Designing a nanobody against an NADH:ubiquinone oxidoreductase subunit domain

The target is an NADH:ubiquinone oxidoreductase 30 kDa subunit domain-containing protein, or possibly one domain of it, from unclassified Verrucomicrobiota.

Target sequence: MRPDRVVDDAELLDRNGFALDAVTGMDWIAENEMEVVYDYFHPADSCRVVVRTRVPRSKPEVPTISQVYPGANWHERETHEFFGIVFLGHPNLTPLLLPEDATYHPLRKDFVA

Starting nanobody: QVQLVESGGGLVRPGGSLRLSCAASGSISSFDAMGWYRQAPGKQRELVARIYKHGRTLYADSVKGRFTISRDNAKNAVYLQMNSLKPEDTAVYYCNALDYSPDGKLYWGQGTQVTVSS

Predicted structure:
């Protein structure tokens, strides 16, 4: 999935009654890519849709979906915190769970504690 | 309003196991995510494991395959099963919970000490 399509996908799923379950990341270090995984579900029938997008690890940027799904705000902050993925247009990507001045991302494959 | 209380920490030899529990004063089914962090003296706080409302999990690479996070909504608790413990797992382990509502609610436990030593 192209990163510039994630907002269009979110808008389509929102119009069709899907709720956002999670925004998570994955570090494909061997391929020099980061992945963002969007888990959607339809509450009435438990139907799930998974949207996946990959971006260069050196410039790991995707548009925020927080204007479509306000609940994505903290999901995206957390994913940024864990992986260093930047959500373009997000109002506040400061650390949520790590110390305020943290510059490290503990779910990267090359992270050393 | 919500209090998180960790238990199950202690002293254990390398290769041993411990099960940490995080009991909540309110229903955990309302939280979008819960997790375990740890911090050893002189080290940065690091994520250990995360569990989301509908069951998706994430683990730090250093614990993957050895630790398992789970939640039991009926018992109002989150667990961390820690197997094959190593001295480098020595830390204070903290539970947290958060609600992704517009106001956002984030709660931390007080921590439980885990010491892995001969």
């Amino acid at each position: 999935m192209r990163p510039d399509r994630v907002v269009d996908d979110a808008e389509l799923l929102d119009r069709n009654g899907f709720a956002l379950d999670a925004v998570t990341g994955m570090d494909w270090i061997a391929e020099n890519e980061m992945e963002v995984v969007y888990d959607y579900f339809h509450p009435a029938d438990s139907c799930r849709v998974v949207v996946r997008t990959r971006v260069p690890r050196s410039k790991p940027e995707v548009p925020t979906i927080s204007q479509v799904y306000p609940g994505a705000n903290w999901h995206e902050r957390e994913t940024h915190e864990f992986f260093g993925i930047v959500f373009l247009g997000h109002p506040n990507l400061t650390p949520l769970l790590l110390p305020e001045d943290a510059t490290y991302h503990p779910l990267r494959k090359d992270f050393v504690a | 309003q919500v209090q998180l209380v960790e238990s199950g920490g202690g002293l254990v030899r390398p290769g041993g196991s411990l099960r940490l529990s995080c009991a909540a004063s309110g229903s955990i089914s309302s939280f979008d995510a819960m997790g375990w962090y740890r911090q050893a003296p002189g080290k940065q706080r690091e994520l250990v494991a995360r569990i989301y409302k509908h069951g998706r999990t994430l683990y730090a690479d250093s614990v993957k395959g050895r630790f398992t996070i789970s939640r039991d909504n009926a018992k109002n608790a989150v667990y961390l099963q820690m197997n094959s413990l190593k001295p480098e797992d020595t830390a204070v382990y903290y539970c947290n919970a958060l609600d992704y509502s517009p106001d956002g609610k984030l709660y931390w436990g007080q921590g439980t000490q885990v010491t892995v030593s001969s």

The target's site spans strands carrying Asp21, Thr24, Asp39, Phe41 and Arg48, a helical stretch with Trp74, Glu78 and Phe82, and loops bearing Leu97, Leu107 and Lys109. Numbering is sequential along each chain, with no antibody scheme applied. Every structure and outcome here is computed, and none is measured. Each design mutates the current lead, initially the starting nanobody, and is compared with it.

1. Problem: What does A33V/H54Y, in CDR1 and CDR2, do to the starting nanobody? Solution: Predicted binding is essentially unchanged, and neither mutation is kept. Val33, like alanine, only grazes target Glu78. Tyr54 lies against target Asp21 and Phe41 as histidine does, with backbone hydrogen bonds to Asp21 and Arg48. Elsewhere, binder Tyr100 loses its hydrogen bond to target Glu78, so gains and losses may cancel.

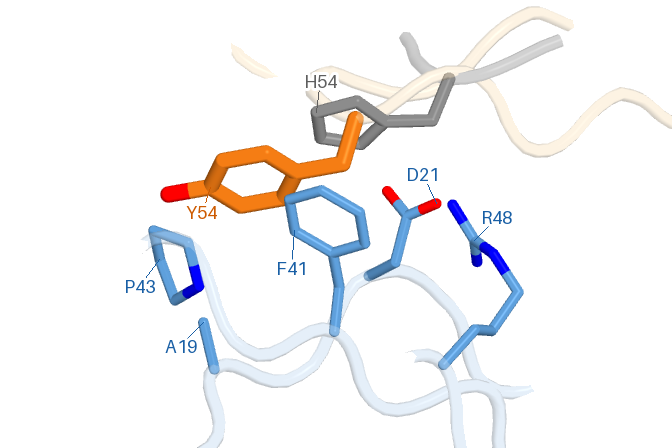
H54Y near target Asp21, Phe41 and Arg48, with the old side chain gray, the new one orange and target residues blue. Only one of the repeated predictions is pictured each time, with dashes for its possible hydrogen bonds; the discussion ignores those that don't recur across predictions.

2. Problem: How does L58T/N96L, in CDR2 and CDR3, fare? Solution: The modelled interface deteriorates sharply, and no reliable pose emerges. In the lead, Leu58 packs against target Thr24, Phe82 and Leu107, while Asn96 scarcely reaches target Leu97. A smaller, more polar threonine may fill that largely hydrophobic patch poorly, though either mutation could be responsible.

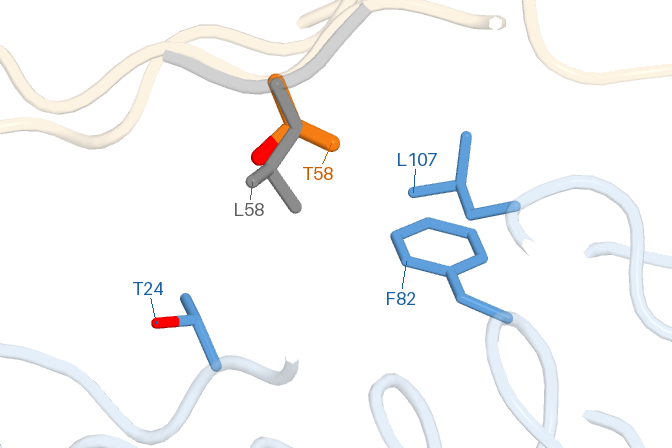
L58T, overlaid on the lead's pose, with target Thr24, Phe82 and Leu107.

3. Problem: What follows from R50N/R56K in CDR2 together with G104A in CDR3? Solution: The combination is computed to be highly unfavorable, leaving the pose uncertain. The lead's Arg50 forms a salt bridge with target Glu78, and Arg56 pairs with target Asp39 while hydrogen bonding to Thr24. Gly104 makes little contact. Asparagine drops the charge and lysine changes its geometry, but their effects cannot be separated here.

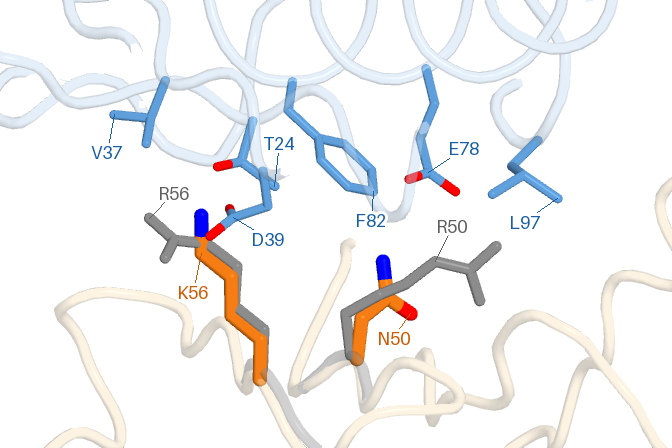
R56K and R50N, overlaid on the lead's pose, with target Thr24, Asp39, Glu78 and Phe82.

4. Problem: What is the effect of Y52N alone, in CDR2? Solution: Predicted binding is far weaker, with no dependable pose. Tyr52 rests on target Thr24 and hydrogen bonds to Glu78. Asparagine can also form hydrogen bonds, but probably lacks the reach and surface to do both jobs.

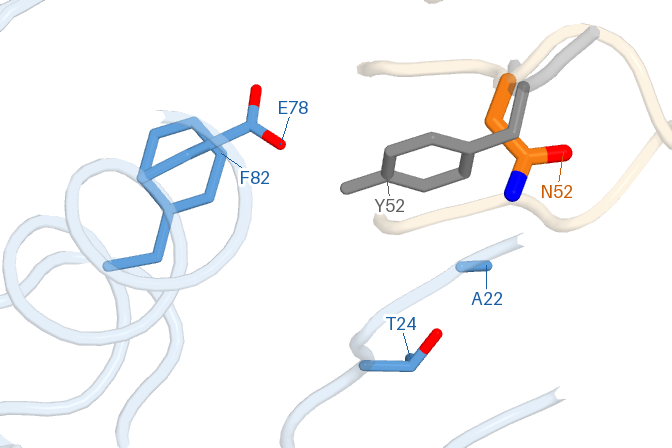
Y52N with target Ala22, Thr24, Glu78 and Phe82.

5. Problem: What does G104A do by itself? Solution: The modelled interface is about as good as before, so the lead stays. Gly104 brushes target Trp74, whereas alanine has no lasting contact. Binder Leu106 gains target Leu96, while Tyr100 loses its packing on target His75 and its bond to Glu78. This tolerance points to the arginine mutations as the likelier problem in design 3.

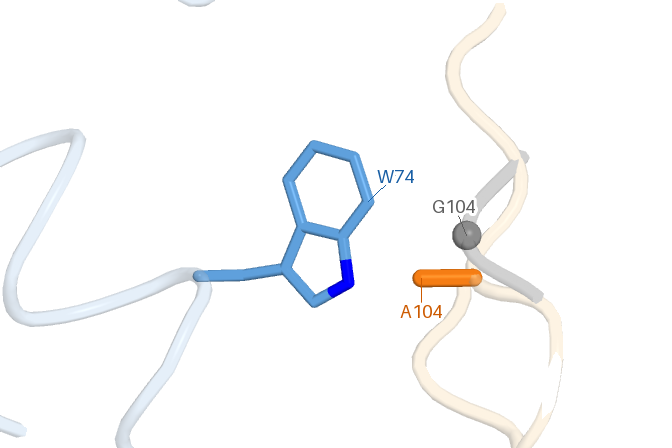
G104A with target Trp74.

6. Problem: How does R56T/L98V/L106I, spanning CDR2 and CDR3, compare? Solution: Predicted binding is stronger, and this becomes the current lead. Position 56 gives up its salt bridge to target Asp39, but threonine hydrogen bonds to Asp21 and Arg48 and packs against Ala22 and Asp39. A short hydroxyl side chain seems to suit this charged strand surface, where the backbones of binder His54 and Gly55 also gain bonds. Val98 keeps target Trp74 but releases Leu97, while Ile106 extends from Leu97 to Leu96 and Trp74. Binder Arg45 loses its bond to the target Leu97 backbone. The credit belongs to the set.

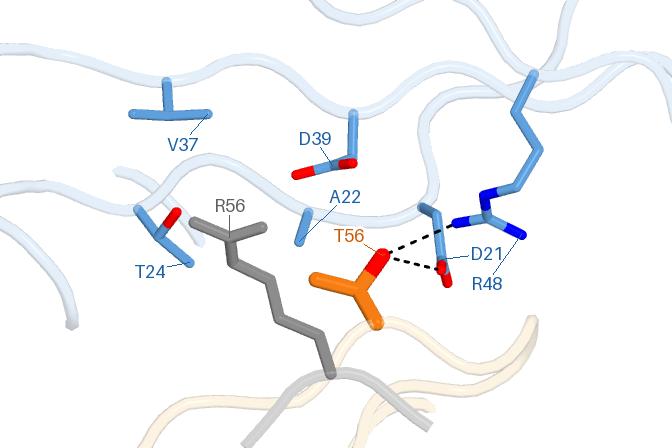
R56T with target Asp21, Ala22, Thr24, Asp39 and Arg48.

7. Problem: What does Y52N do in this background? Solution: It is computed to be strongly unfavorable, and the nanobody finds no settled position. Tyr52 now packs against target Asp21, Ala22, Thr24 and His75 while bonding to Glu78. It links strand and helix across a span that asparagine probably cannot cover.

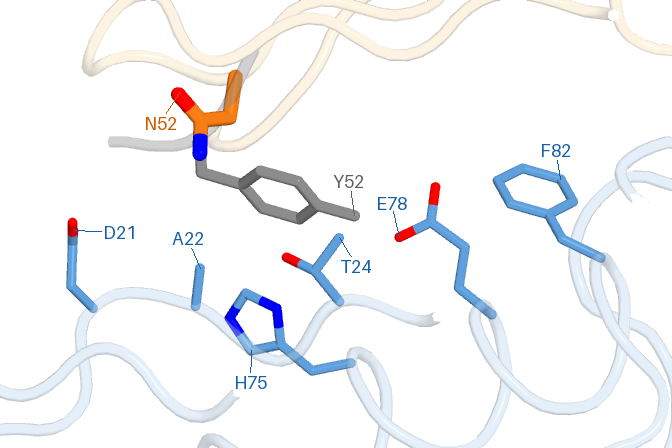
Y52N with target Asp21, Ala22, Thr24, His75 and Glu78.

8. Problem: And what about Y52D? Solution: The modelled interface deteriorates greatly, with no trustworthy pose. Aspartate removes the same ring and would put negative charge near target Asp21 and Glu78. Since neutral asparagine also fares badly, lost size and packing may be explanation enough.

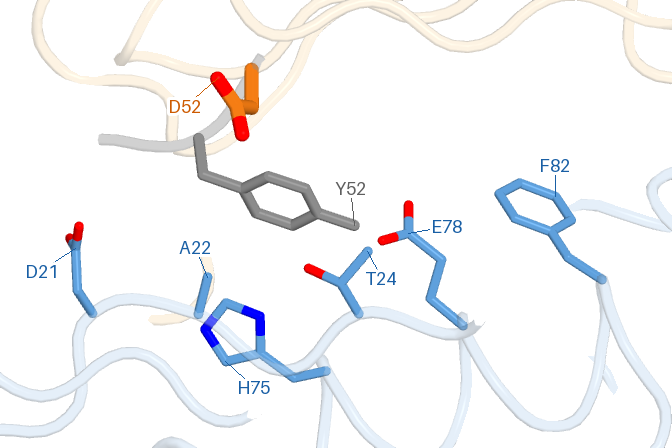
Y52D with target Asp21, Ala22, Thr24, His75 and Glu78.

9. Problem: What comes of R50F/V98L/D99L, in CDR2 and CDR3? Solution: Predicted binding is much weaker, and the pose is unresolved. Phenylalanine cannot replace Arg50's salt bridge to target Glu78, a plausible cause. Val98 packs on target Trp74 and Asp99 only skirts it, but the leucines replacing them may contribute too.

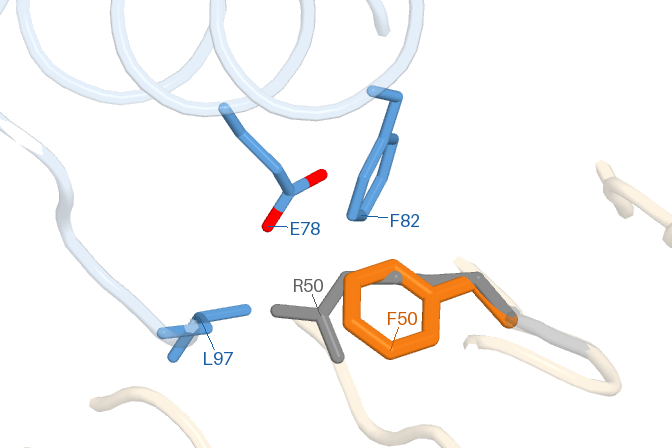
R50F, overlaid on the lead's pose, with target Glu78, Phe82 and Leu97.

10. Problem: How does G55H/L58R/I106R, across the same loops, perform? Solution: The set is computed to be very unfavorable and yields no convincing pose. In the lead, the Gly55 backbone bonds to target Asp21, Leu58 meets Thr24, Phe82 and Leu107, and Ile106 meets Trp74, Leu96 and Leu97. Placing charged arginines on these mostly nonpolar patches is probably costly, although no mutation is isolated.

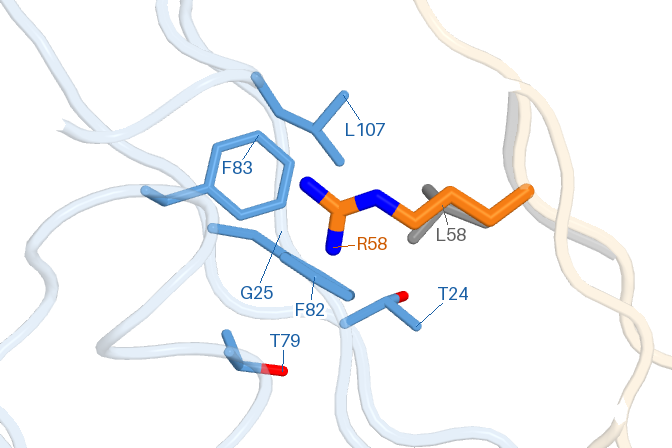
L58R, overlaid on the lead's pose, with target Thr24, Phe82 and Leu107.

11. Problem: What happens with Y100L, in CDR3? Solution: The modelled interface deteriorates severely, leaving no reliable placement. Tyr100 packs against target Trp74 and His75 and hydrogen bonds to Glu78. Leucine cannot make that bond, but its branched, nonpolar shape could equally be the difficulty, so this does not establish that tyrosine is required.

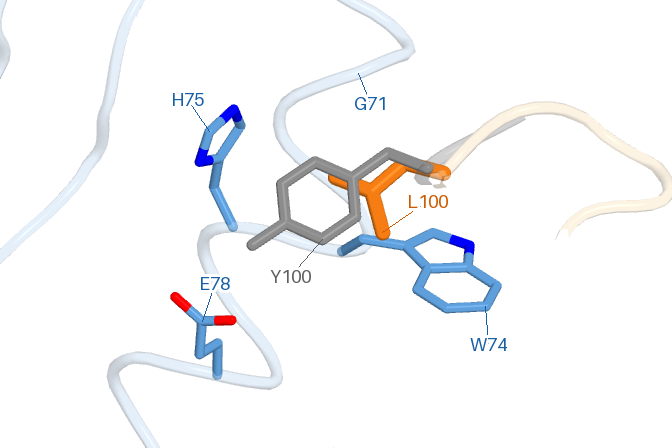
Y100L, overlaid on the lead's pose, with target Trp74, His75 and Glu78.

12. Problem: What does R50N do on its own? Solution: Predicted binding is far weaker, and no clear pose remains. Arg50 packs against target Glu78 and Phe82 and forms a salt bridge with the former. Both asparagine and phenylalanine lack its long, positively charged side chain, which suggests that this ion pair is an anchor.

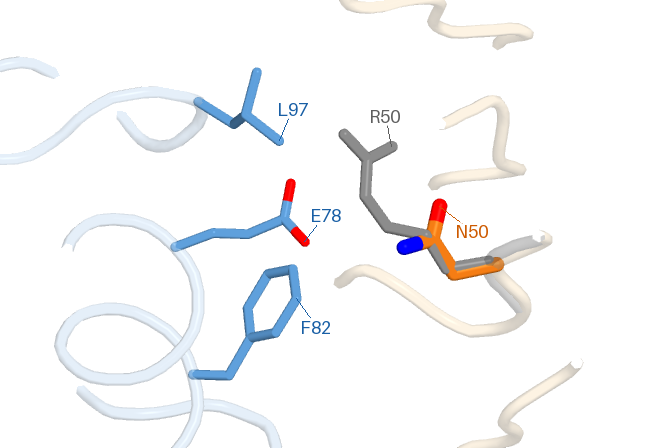
R50N, overlaid on the lead's pose, with target Glu78, Phe82 and Leu97.

13. Problem: How does D99E, in CDR3, turn out? Solution: It is computed to be highly unfavorable, with the pose left in doubt. Asp99 hardly reaches target Trp74, and glutamate keeps its charge, so the contacts do not explain the result. An effect on loop shape is possible.

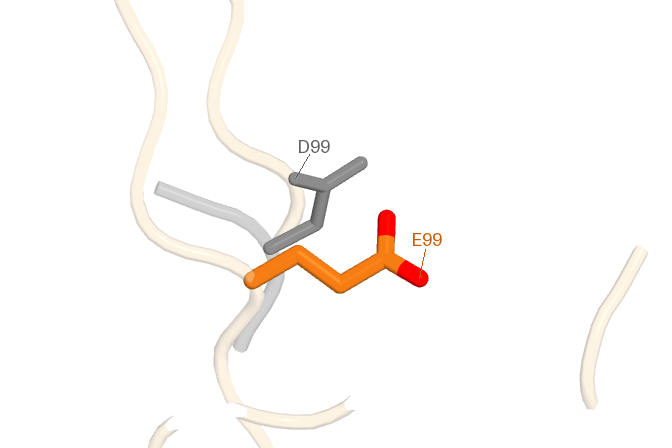
D99E, with no target residue close enough to be drawn.

14. Problem: What does H54Y do alone in the current lead? Solution: The modelled interface improves, and the mutation is carried forward. Tyr54 retains histidine's backbone bonds to target Asp21 and Arg48 and its packing on Asp21 and Phe41. It also reaches Ala19, so the larger ring may cover the strands better. The neutral result of design 1 could reflect A33V or the different background.

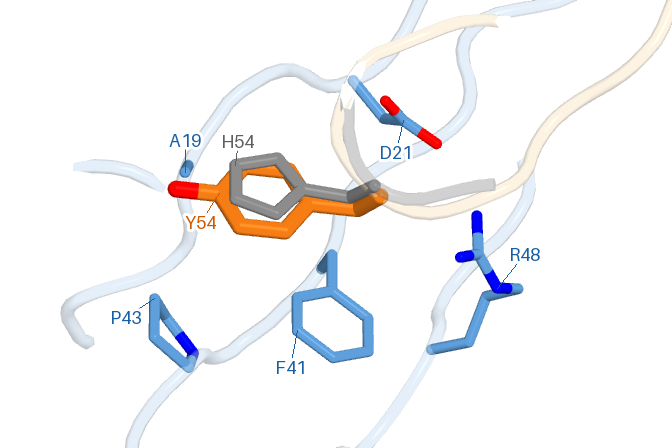
H54Y with target Ala19, Asp21, Phe41 and Arg48.

15. Problem: What is the result of G55H/Y100S, in CDR2 and CDR3? Solution: Predicted binding is stronger, making this the current lead. His55 only brushes target Asp21, losing glycine's backbone bond, and Ser100 gives up tyrosine's contacts with target Trp74, His75 and Glu78. However, binder Ala33 and Tyr52 now pack on target Trp74, and binder Pro102 on target Pro70. Some contacts elsewhere lapse, including Tyr54's with target Ala19. A small serine may let the loops settle around Trp74 in a way leucine does not, but neither mutation is tested alone.

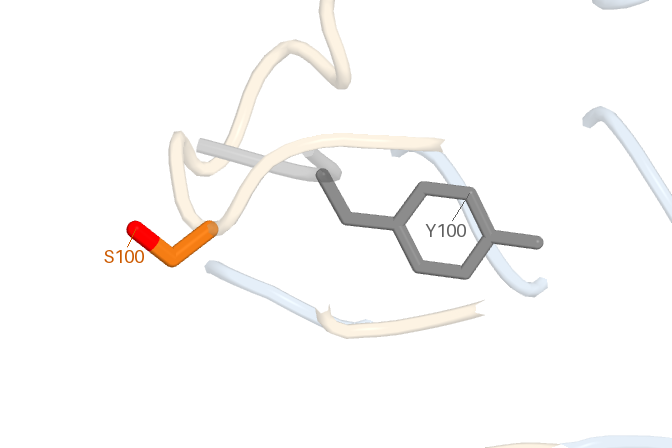
Y100S, with the old binder overlaid on the new pose and no target residue close enough to be drawn.

16. Problem: How does S101P, in CDR3, affect the design? Solution: It is computed to be unfavorable and is dropped. Slight contact with target Trp74 gives way to slight contact with Gly71, and binder Tyr54 regains target Ala19. These shifts do not account for the decline, though proline may constrain the loop awkwardly.

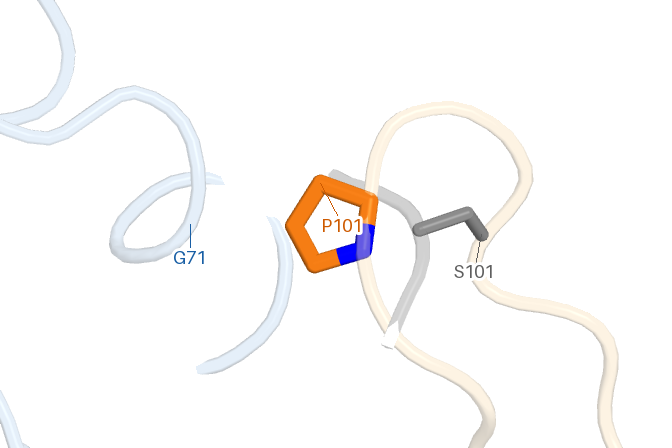
S101P with target Gly71.

17. Problem: What does D99G/G104L/I106R, all in CDR3, bring? Solution: The modelled interface deteriorates drastically, and no credible pose is found. Asp99 and Gly104 lie at the fringe of target Trp74, while Ile106 packs against target Leu96 and Leu97. As in design 10, arginine would put charge on that hydrophobic patch. Moving the glycine could also reshape the loop.

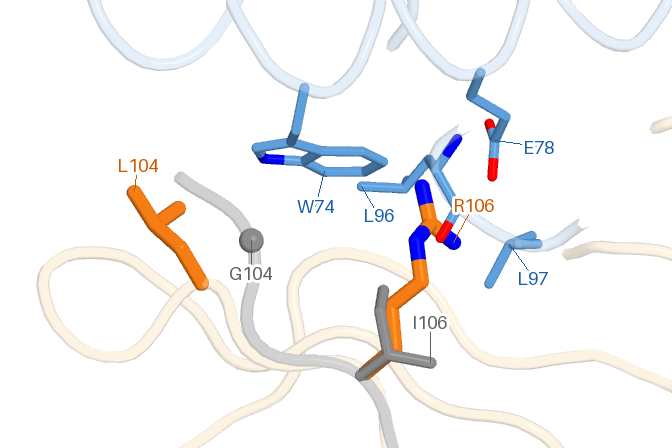
I106R and G104L, overlaid on the lead's pose, with target Trp74, Leu96 and Leu97.

18. Problem: Where does K53S/N96Q, in CDR2 and CDR3, leave the design? Solution: Predicted binding is weaker, so the lead stands. Ser53 preserves lysine's backbone bond to target Asp21, while Gln96 loses asparagine's faint contact with target Leu97. The binder Asp103 backbone gains a bond to target Arg77, but binder Leu47 and Leu58 both leave target Leu107. That lost packing, or the removal of positive charge near Asp21, may explain the decline.

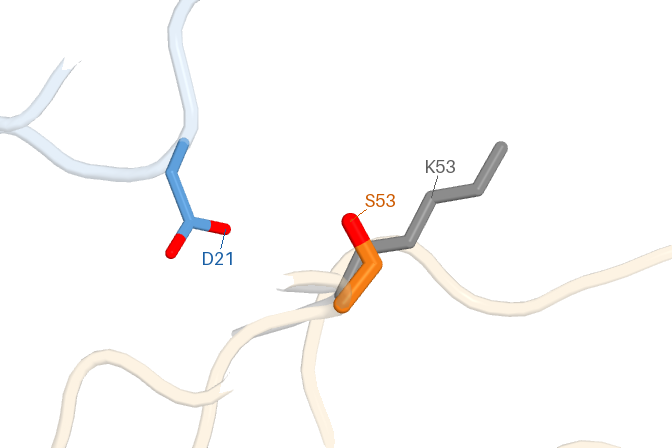
K53S with target Asp21.

19. Problem: What is the effect of T56I/S101A, in CDR2 and CDR3? Solution: The pair is computed to be strongly unfavorable, without a dependable pose. Isoleucine is branched like threonine but lacks the hydroxyl that bonds to target Asp21 and Arg48. Ser101 makes only marginal contact with target Trp74, so T56I is the likelier cause, though it is not isolated.

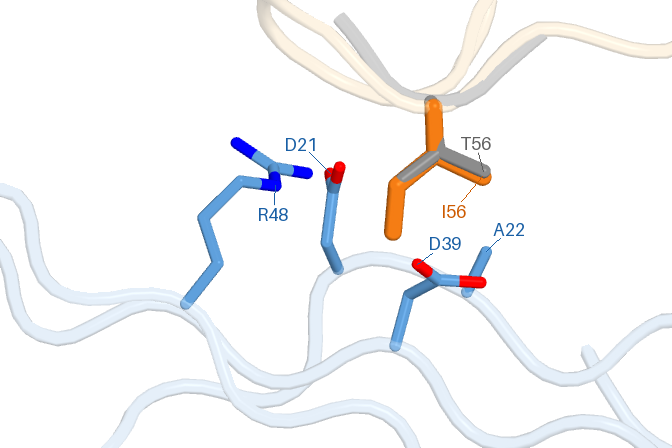
T56I, overlaid on the lead's pose, with target Asp21, Ala22, Asp39 and Arg48.

The best overall is design 15, carrying H54Y/G55H/R56T/L98V/Y100S/L106I. Its predicted binding is far stronger than the starting nanobody's, and its interface is modelled with confidence.

Final nanobody: QVQLVESGGGLVRPGGSLRLSCAASGSISSFDAMGWYRQAPGKQRELVARIYKYHTTLYADSVKGRFTISRDNAKNAVYLQMNSLKPEDTAVYYCNAVDSSPDGKIYWGQGTQVTVSS

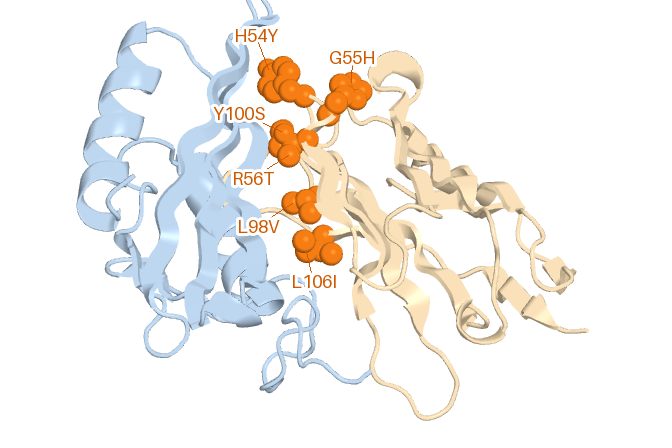
The final complex, with the target pale blue, the binder pale orange and side chains that differ from the start as orange spheres.

The predictions favor a binder whose CDR2 bridges the target's strands and helix. The clearest preferences are a long, positive arginine at position 50, paired with target Glu78, and tyrosine at 52, which packs across both surfaces and bonds to the same glutamate. On the strands, they favor tyrosine at 54 against target Phe41, backbone bonds to target Asp21, and probably a short hydroxyl side chain at 56 for target Asp21 and Arg48.

Around this center, the models favor hydrophobic packing: binder Tyr37, Leu47 and Leu58 on target Phe82, the two leucines also on Leu107, and binder Ile106 and Trp108 on target Leu97. Binder Asp32, Ala33 and Val98 pack around target Trp74, and binder Asp61 pairs with target Lys109. Serine at 100 is favored in combination with histidine at 55.

The predictions argue against short polar residues at 50 or 52, leucine at 100, glutamate at 99 and proline at 101. Less certainly, because these mutations come in groups, they discourage arginine at 58 or 106, threonine at 58, phenylalanine at 50 and isoleucine at 56.